The target is a bacterial four-helix bundle protein with the sequence: MEIVRIVYHLTKNWPREEMYGLTAQIRRAAVSIPANLAEGVGRGGPGEIGRFAQIALGSLYELDTLLYLGVELKYVPQTEVMPVRDRLTTLAKRISSFIRYQEDRK

The starting binder is a nanobody (VHH) with the sequence: QVQLVESGGGLVQAGDSLRLSCAASGLTSGIILMGWFRQAPGREREFVASITWRKGRTYGTDSVKGRFAISRDNAKNTMYLQMNSLKPEDTAVYYCAAWIVVGGELAQKYWGQGTQVTVSS

Predicted complex (target, then binder):
Amino acid sequence: MEIVRIVYHLTKNWPREEMYGLTAQIRRAAVSIPANLAEGVGRGGPGEIGRFAQIALGSLYELDTLLYLGVELKYVPQTEVMPVRDRLTTLAKRISSFIRYQEDRK
Amino acid sequence: QVQLVESGGGLVQAGDSLRLSCAASGLTSGIILMGWFRQAPGREREFVASITWRKGRTYGTDSVKGRFAISRDNAKNTMYLQMNSLKPEDTAVYYCAAWIVVGGELAQKYWGQGTQVTVSS
């Protein structure tokens, strides 16, 4: 997924001390988004699809929030994070609509 | 309305301990992250520590590692900062911050009023 690639690129030059700390947390959150969406679809049925989509949405919010913290810590400039936040805003709306659609089918 | 209320600040001697609390109320079901920041006179506000709300994962700045411990109690919507081995350099107003998702938008940052911590030598 393109967001995962972008996040790994944004964090590749962060301090080595963060490799097992904040960088790991951010990268884990990024990977969890597509992983949980795929898991929901693979299990099938609107109940399981909706549940895993909610987990993916939570990971999306975590990713966004931890990127904000990265800007606060001056590990990345806000100008490099803004395009990612725009993509995350769009994706969050799509996931939220998808969850609502699955809930209506239950 | 989101409200963050800090407590536990005060005047102490170097080497003492303090425990700060931050209670969150209002539309708090969407809390993603909470954290502590501090601002000393004439300096910019700096990050101290944060905790992810659901999983409880913590991160703290190097200047306080080993001395400060952040924790939370999800049932009470309360975050804590245990500050040990206080130094005069820790003197600052300490602010509680929360990142909360409301209405399906990305998280918004909310601040408490601040609580003064003064460490005399």
């Amino acid at each position: 997924m393109e967001i995962v690639r972008i996040v790994y690129h944004l964090t590749k030059n962060w301090p080595r001390e963060e490799m097992y700390g904040l960088t790991a947390q951010i990268r884990r959150a990024a990977v969890s988004i597509p992983a949980n969406l795929a898991e929901g679809v693979g299990r099938g049925g609107p109940g399981e699809i909706g549940r895993f989509a909610q987990i993916a949405l939570g990971s999306l919010y975590e990713l966004d929030t931890l990127l904000y913290l990265g800007v606060e810590l001056k590990y990345v400039p806000q100008t490099e994070v803004m395009p990612v936040r725009d993509r995350l805003t769009t994706l969050a709306k799509r996931i939220s609509s998808f969850i609502r659609y699955q809930e209506d089918r239950k | 309305q989101v409200q963050l209320v800090e407590s536990g600040g005060g005047l102490v001697q170097a080497g003492d301990s303090l425990r700060l609390s931050c209670a969150a109320s209002g539309l708090t079901s969407g809390i993603i992250l909470m954290g502590w920041f501090r601002q000393a006179p004439g300096r910019e506000r700096e990050f101290v520590a944060s905790i992810t709300w659901r999983k409880g994962r913590t991160y703290g700045t190097d200047s306080v590692k080993g001395r400060f411990a952040i924790s939370r109690d999800n049932a009470k919507n309360t975050m804590y900062l245990q500050m040990n081995s206080l130094k005069p350099e820790d003197t600052a107003v300490y602010y509680c911050a929360a990142w909360i998702v409301v209405g399906g938008e990305l998280a918004q940052k909310y601040w408490g009023q601040g609580t003064q911590v003064t460490v005399s030598s």

The site is largely helical. The target's Y61, T65, Y68, L69 and L73 offer aromatic and nonpolar surface, bordered by charged residues such as E18, R28, E62, D64, E72, K74 and R85. The nanobody meets it with its three binding loops (CDR1 to CDR3) and part of its framework. Numbering is sequential along each chain, and all edits are to the binder. Every structure and binding effect here is computed, and however credible, none is measured.

## Step 1: T52→Y

In CDR2, T52 only grazes the target's Q25 and E62. With T52→Y, the nanobody is predicted to bind worse than the starting design, which remains the running best. The variant has no reliable placement on the target, perhaps because an aromatic ring needs more room than threonine leaves.

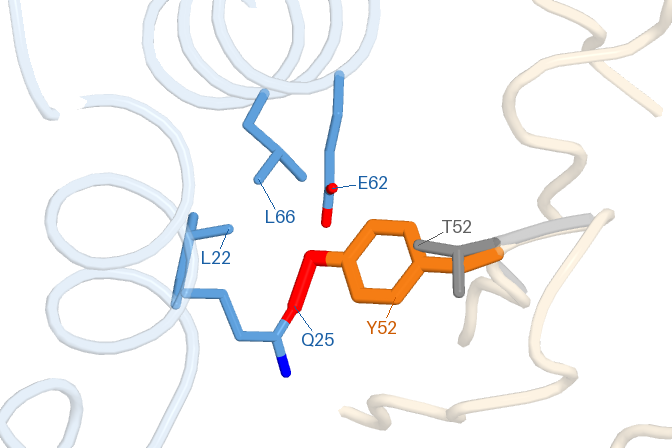
T52→Y (old side chain gray, new one orange) is shown with the target's L22, Q25, E62 and L66 in blue. The close-ups each come from a single predicted structure, whose polar contacts are dashed; the text follows the consensus of the predictions, so the two can differ.

## Step 2: W99→G and L106→I

Both edits lie in CDR3, where W99 rests against the target's T65 and Y68, and L106 against Y61, D64, R85 and T89. The pair is predicted to be severely damaging and is dropped. No convincing complex emerges. Glycine removes a whole aromatic surface and isoleucine branches closer to the backbone than leucine, so either could spoil the fit.

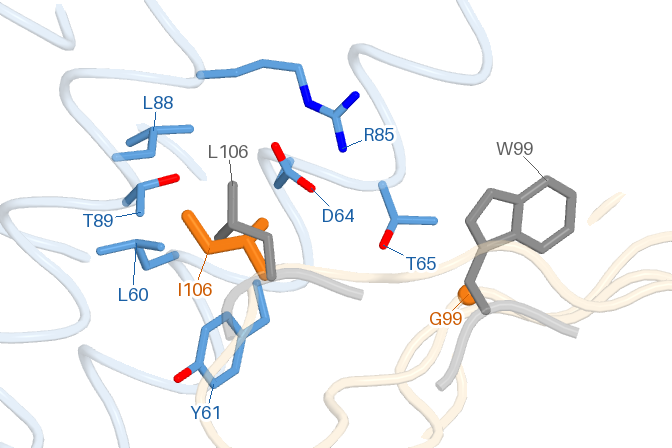
W99→G and L106→I appear with the target's Y61, D64, T65, R85 and T89.

## Step 3: L106→Q and K109→Y

L106→Q makes the same leucine polar, while K109→Y replaces a CDR3 lysine that touches the target's Y68 and forms a salt bridge with E72. This variant greatly underperforms the starting design in silico and is discarded. Its binding mode is uncertain, and the cost could come from lost nonpolar contact, the lost charge pair, or both.

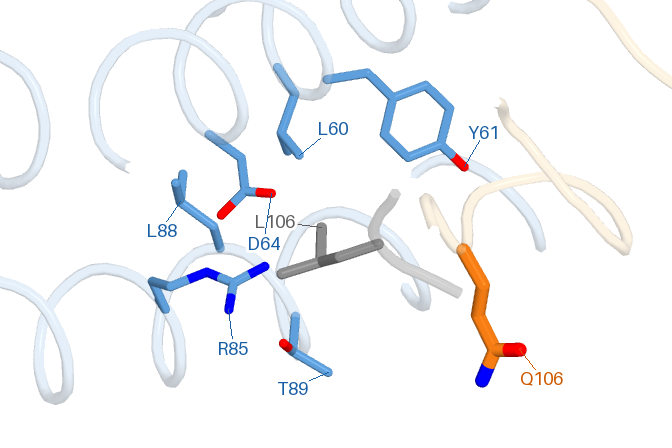
L106→Q, overlaid on the earlier design's pose, is shown among the target's Y61, D64, R85 and T89.

## Step 4: I32→M and R57→T

I32 in CDR1 contacts the target's Y61 and T65, and R57 in CDR2 sits near the like-charged R28. Predicted binding is essentially unchanged, so the edits are tolerated but not kept.

M32 additionally reaches E62, and T57 skims Q25. Elsewhere, the binder's L33 and Y59 gain contact with L69 and the A107 backbone hydrogen-bonds to R85, but Y59 loses E18 and K109 loses its packing with Y68. Gains and losses may cancel.

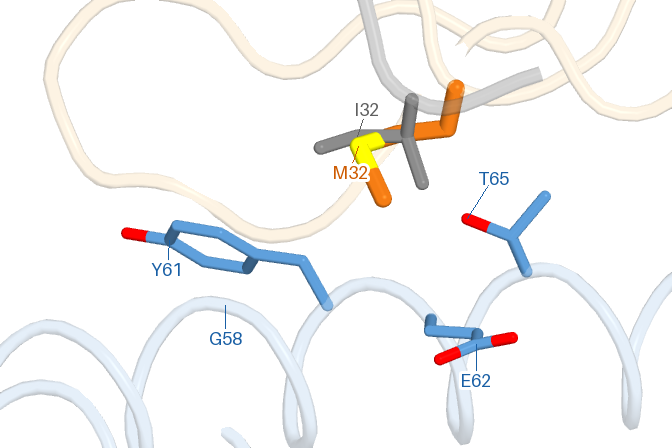
I32→M is drawn beside the target's Y61, E62 and T65.

## Step 5: L33→R and W99→F

L33 in CDR1 touches the target's T65, while W99 covers T65 and Y68. The edited nanobody is predicted to bind better and becomes the running best.

R33 forms a salt bridge with E62, hydrogen-bonds to T65, and lies along T65, L66 and L69. Arginine seems well suited here, with a hydrocarbon stem for the leucines and a charged tip for the glutamate. F99 keeps the tryptophan's partners using a smaller ring. The new contacts point to R33, though this step cannot separate the edits.

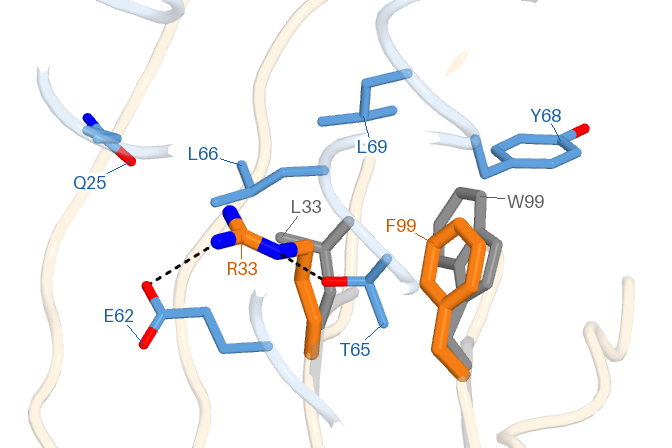
L33→R and W99→F are shown with the target's E62, T65, L66, Y68 and L69.

## Step 6: F99→Y and K109→A

F99 lies against the target's T65 and Y68, and K109 now both touches and hydrogen-bonds to Y68. Together the edits are predicted to be highly damaging, and neither is retained. The variant cannot be positioned with confidence. Alanine gives up the lysine's reach, and the added hydroxyl at 99 may lack room or a partner.

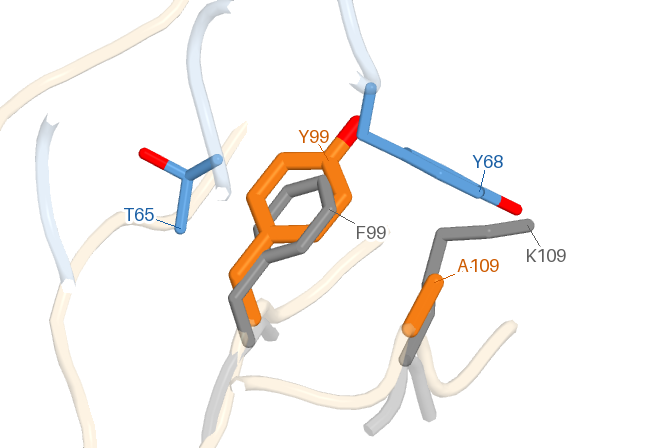
F99→Y and K109→A appear with the target's T65 and Y68.

## Step 7: R57→L

In the running best, R57 touches the target's Q25 and remains close to R28. Leucine is predicted to be tolerated, with no clear change in binding, and arginine stays. L57 makes no lasting target contact. Relief of charge repulsion may offset the lost contact, or the position may simply contribute little.

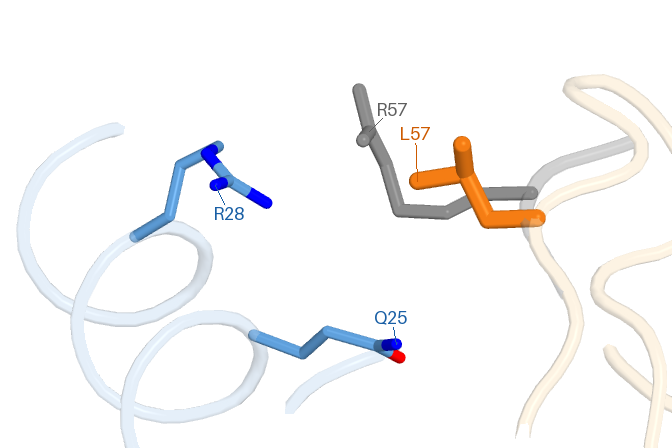
R57→L is drawn with the target's Q25 and R28.

## Step 8: R57→K and Y59→E

R57→K keeps the positive charge near the target's Q25 and R28. Y59→E replaces a CDR2 tyrosine that hydrogen-bonds to E18 and nestles against E18, L22 and L73. The variant is predicted to bind far worse and is set aside, with no dependable pose. Since position 57 accepts other residues, Y59→E is the likelier cause: it removes a ring and brings negative charge toward E18.

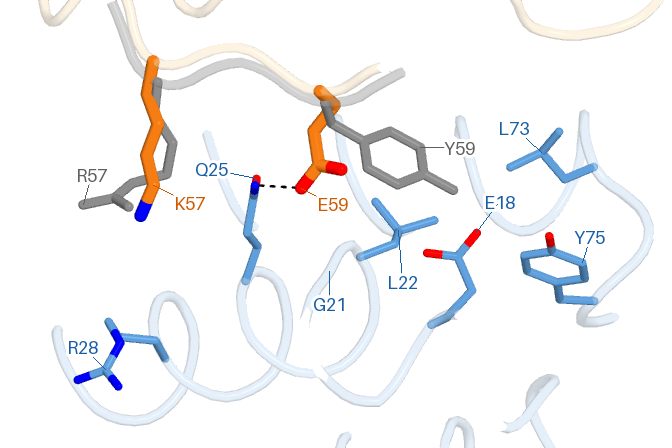
R57→K and Y59→E are shown with the target's E18, L22, Q25, R28 and L73.

## Step 9: R33→Q and L106→N

R33 pairs with the target's E62 and contacts T65, L66 and L69, while L106 now sits among D64, R85, L88 and T89. In silico, the variant underperforms by a wide margin, leaving the running best in place. Its position on the target is unresolved. Glutamine cannot form a salt bridge and asparagine offers little nonpolar surface, so both edits are suspects.

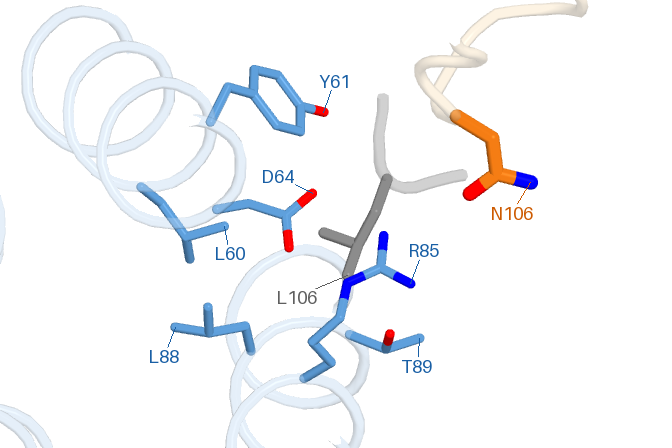
L106→N, superposed on the earlier design's pose, appears among the target's D64, R85, L88 and T89.

## Step 10: Y59→N and L106→E

These edits replace the tyrosine facing the target's E18, L22 and L73 and the leucine facing D64, R85, L88 and T89. Heavy damage to binding is predicted, and the pair is rejected. No trustworthy complex is obtained. Asparagine probably cannot cover the tyrosine's patch, and glutamate at 106 may be repelled by D64 despite the nearby R85.

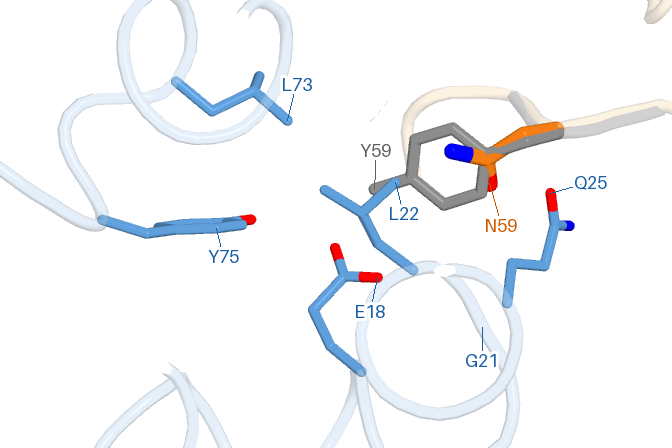
Y59→N, laid onto the earlier design's pose, is shown with the target's E18, L22, L73 and Y75.

## Step 11: I32→V and Q108→D

I32 contacts the target's Y61 and T65, whereas Q108 in CDR3 has no persistent partner on the target. The combination is predicted to be advantageous and is carried forward as the running best. V32 retains only Y61, and D108 also stays clear of the target. The contacts do not explain the gain, and neither edit can be credited alone.

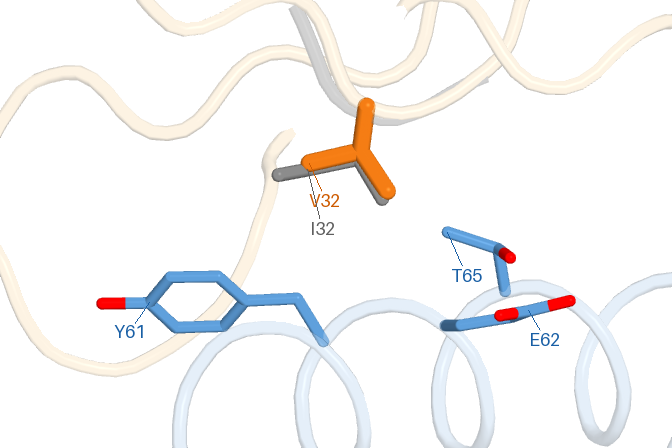
I32→V is drawn with the target's Y61, E62 and T65.

## Step 12: V32→I and R33→L

These edits restore the original CDR1. V32 touches the target's Y61, and R33 bonds with E62 and T65 while lying against L66. The reverted design is predicted to bind worse and is not kept. I32 touches Y61 and E62, but L33 contacts only T65. Loss of the arginine's polar interactions is a plausible reason, although the change at 32 may contribute.

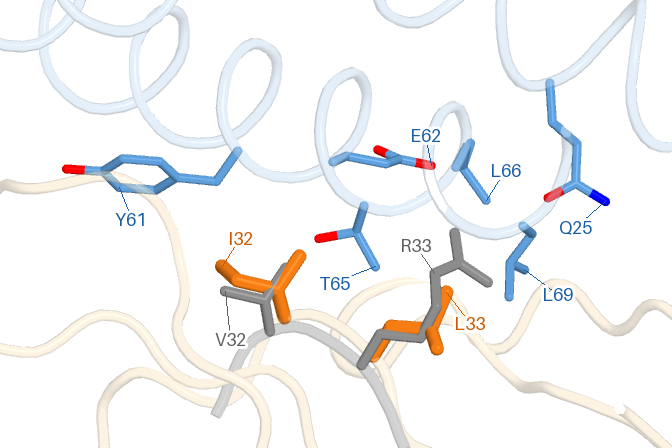
V32→I and R33→L appear with the target's Y61, E62, T65 and L66.

## Step 13: R33→A

This edit alone shortens the side chain that engages the target's E62, T65 and L66. The variant underperforms in silico, so R33 stays. A33 scarcely reaches T65. The salt bridge from the binder's E44 to K74 also disappears, as does the contact of R57 with Q25. This isolates a contribution from the arginine and suggests that it helps seat the wider interface.

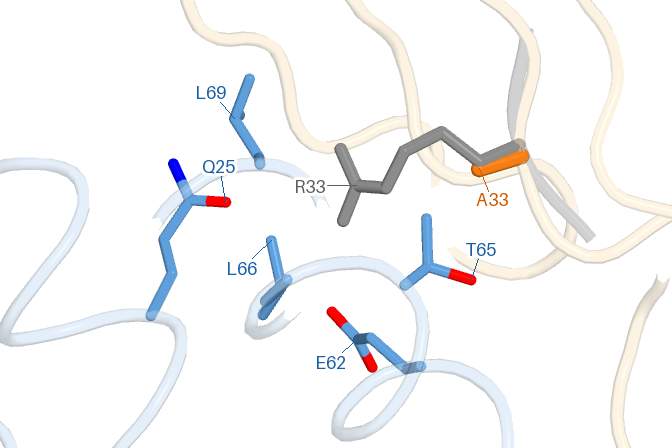
R33→A is shown with the target's E62, T65, L66 and L69.

## Step 14: L106→K

Here L106 lies against the target's D64 and L88. With lysine as the only change, the nanobody is predicted to bind much worse, and leucine is retained. No credible binding mode is found. Although lysine might pair with D64, it would bring positive charge near R85 and L88, into a spot that apparently suits a compact nonpolar group.

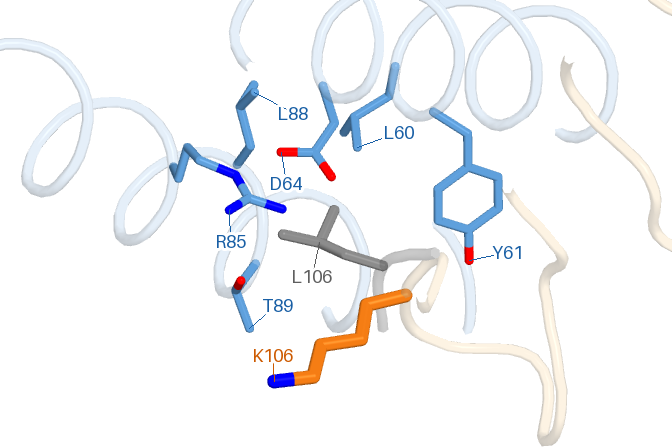
L106→K is drawn among the target's D64, R85, L88 and T89.

## Step 15: F99→W and L106→W

Both side chains grow: F99 faces the target's T65 and Y68, and L106 faces D64 and L88. The pair is predicted to be strongly damaging and is discarded.

Yet W99 adds contact with L69, while W106 spreads over L60, Y61, D64, L88 and T89 and hydrogen-bonds to T89. These contacts do not account for the decline. Because the starting design accommodates W99, excess bulk at 106 is a reasonable guess.

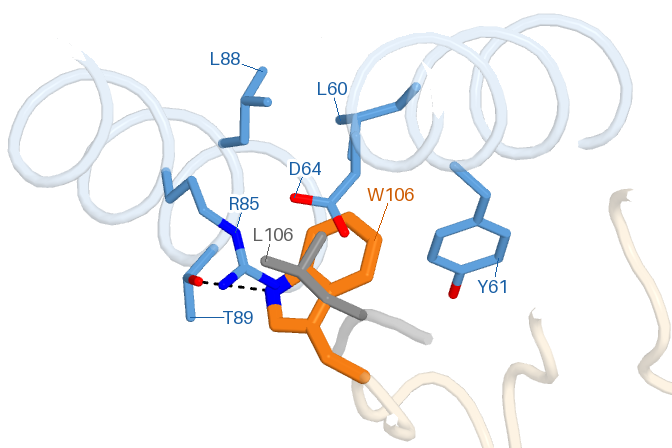
L106→W appears with the target's L60, Y61, D64, L88 and T89.

## Step 16: A107→P

A107 in CDR3 only brushes the target's D64 and R85. The proline variant outperforms the running best in silico and replaces it. P107 settles against Y61, D64 and T65, and the binder's V32 regains T65. The ring probably fills space that alanine leaves empty, and its restricted backbone may steady the loop beside L106.

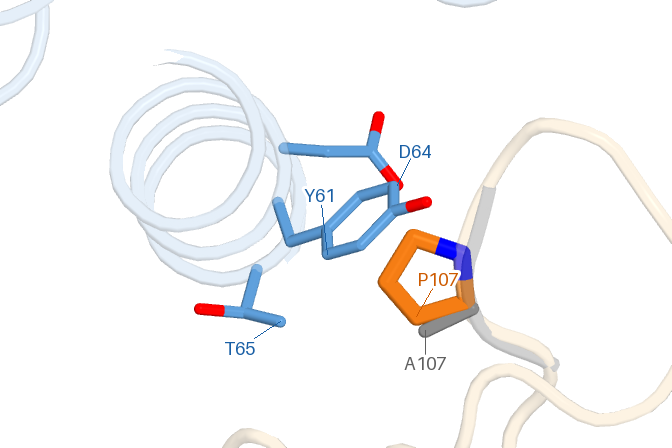
A107→P is shown against the target's Y61, D64 and T65.

## Step 17: V32→H and T58→Y

V32 touches the target's Y61 and T65, and T58 in CDR2 hydrogen-bonds to Q25 through its backbone. Binding is predicted to be worse, so neither edit is adopted.

Y58 preserves the backbone bond. H32 contacts Y61 and E62 and hydrogen-bonds to the E62 backbone, but both it and R33 lose their packing with T65. The histidine may disturb the fit of CDR1, though a cost from Y58 cannot be excluded.

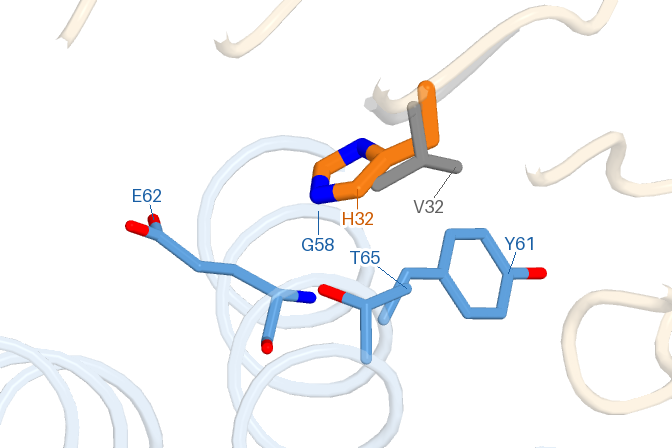
V32→H is drawn with the target's Y61, E62 and T65.

## The final design

The best design overall comes from step 16 and carries I32→V, L33→R, W99→F, A107→P and Q108→D. It is predicted to bind far better than the starting nanobody, and its interface is modelled with confidence.

Its sequence is: QVQLVESGGGLVQAGDSLRLSCAASGLTSGIVRMGWFRQAPGREREFVASITWRKGRTYGTDSVKGRFAISRDNAKNTMYLQMNSLKPEDTAVYYCAAFIVVGGELPDKYWGQGTQVTVSS

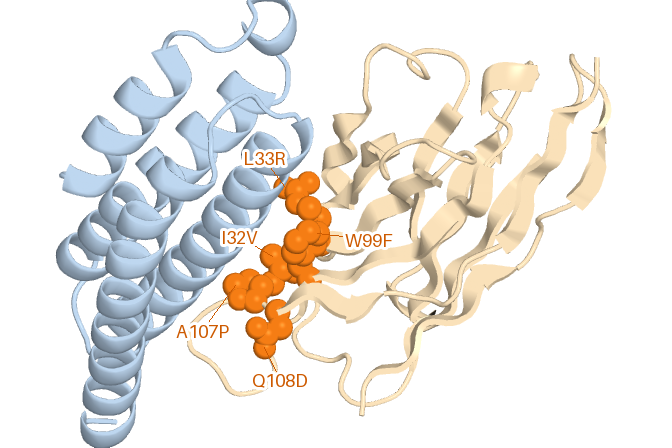
The final complex shows the target in pale blue and the binder in pale orange, with side chains that differ from the start as orange spheres.

## What the target wants

The predictions favor close coverage of the target's helix from Y61 to L69. The best-supported choices on the binder are arginine at 33, reaching E62, T65 and L66; proline at 107, against Y61, D64 and T65; and leucine at 106, among D64, R85, L88 and T89. Each is backed by a single-edit comparison.

Evidence from paired edits also favors a modest nonpolar residue at 32, phenylalanine at 99 over T65 and Y68, tyrosine at 59 against E18, L22 and L73, and lysine at 109 beside Y68. Position 57 appears permissive, and the role of D108 is unresolved. The framework's F37 and F47 cover the target's Y68, L69, E72 and L73, and its E44 pairs with K74, but these positions are untested.

The predictions argue against shortening R33, placing tyrosine at 52, or exchanging Y59 for a small polar or acidic residue. Every variant that replaces L106 fares far worse in silico, whether the substitute is polar, charged, bulkier or differently branched, although only lysine is tested alone. Extra contacts do not by themselves improve predicted binding: the target appears to favor side chains that match both its shape and its local charge.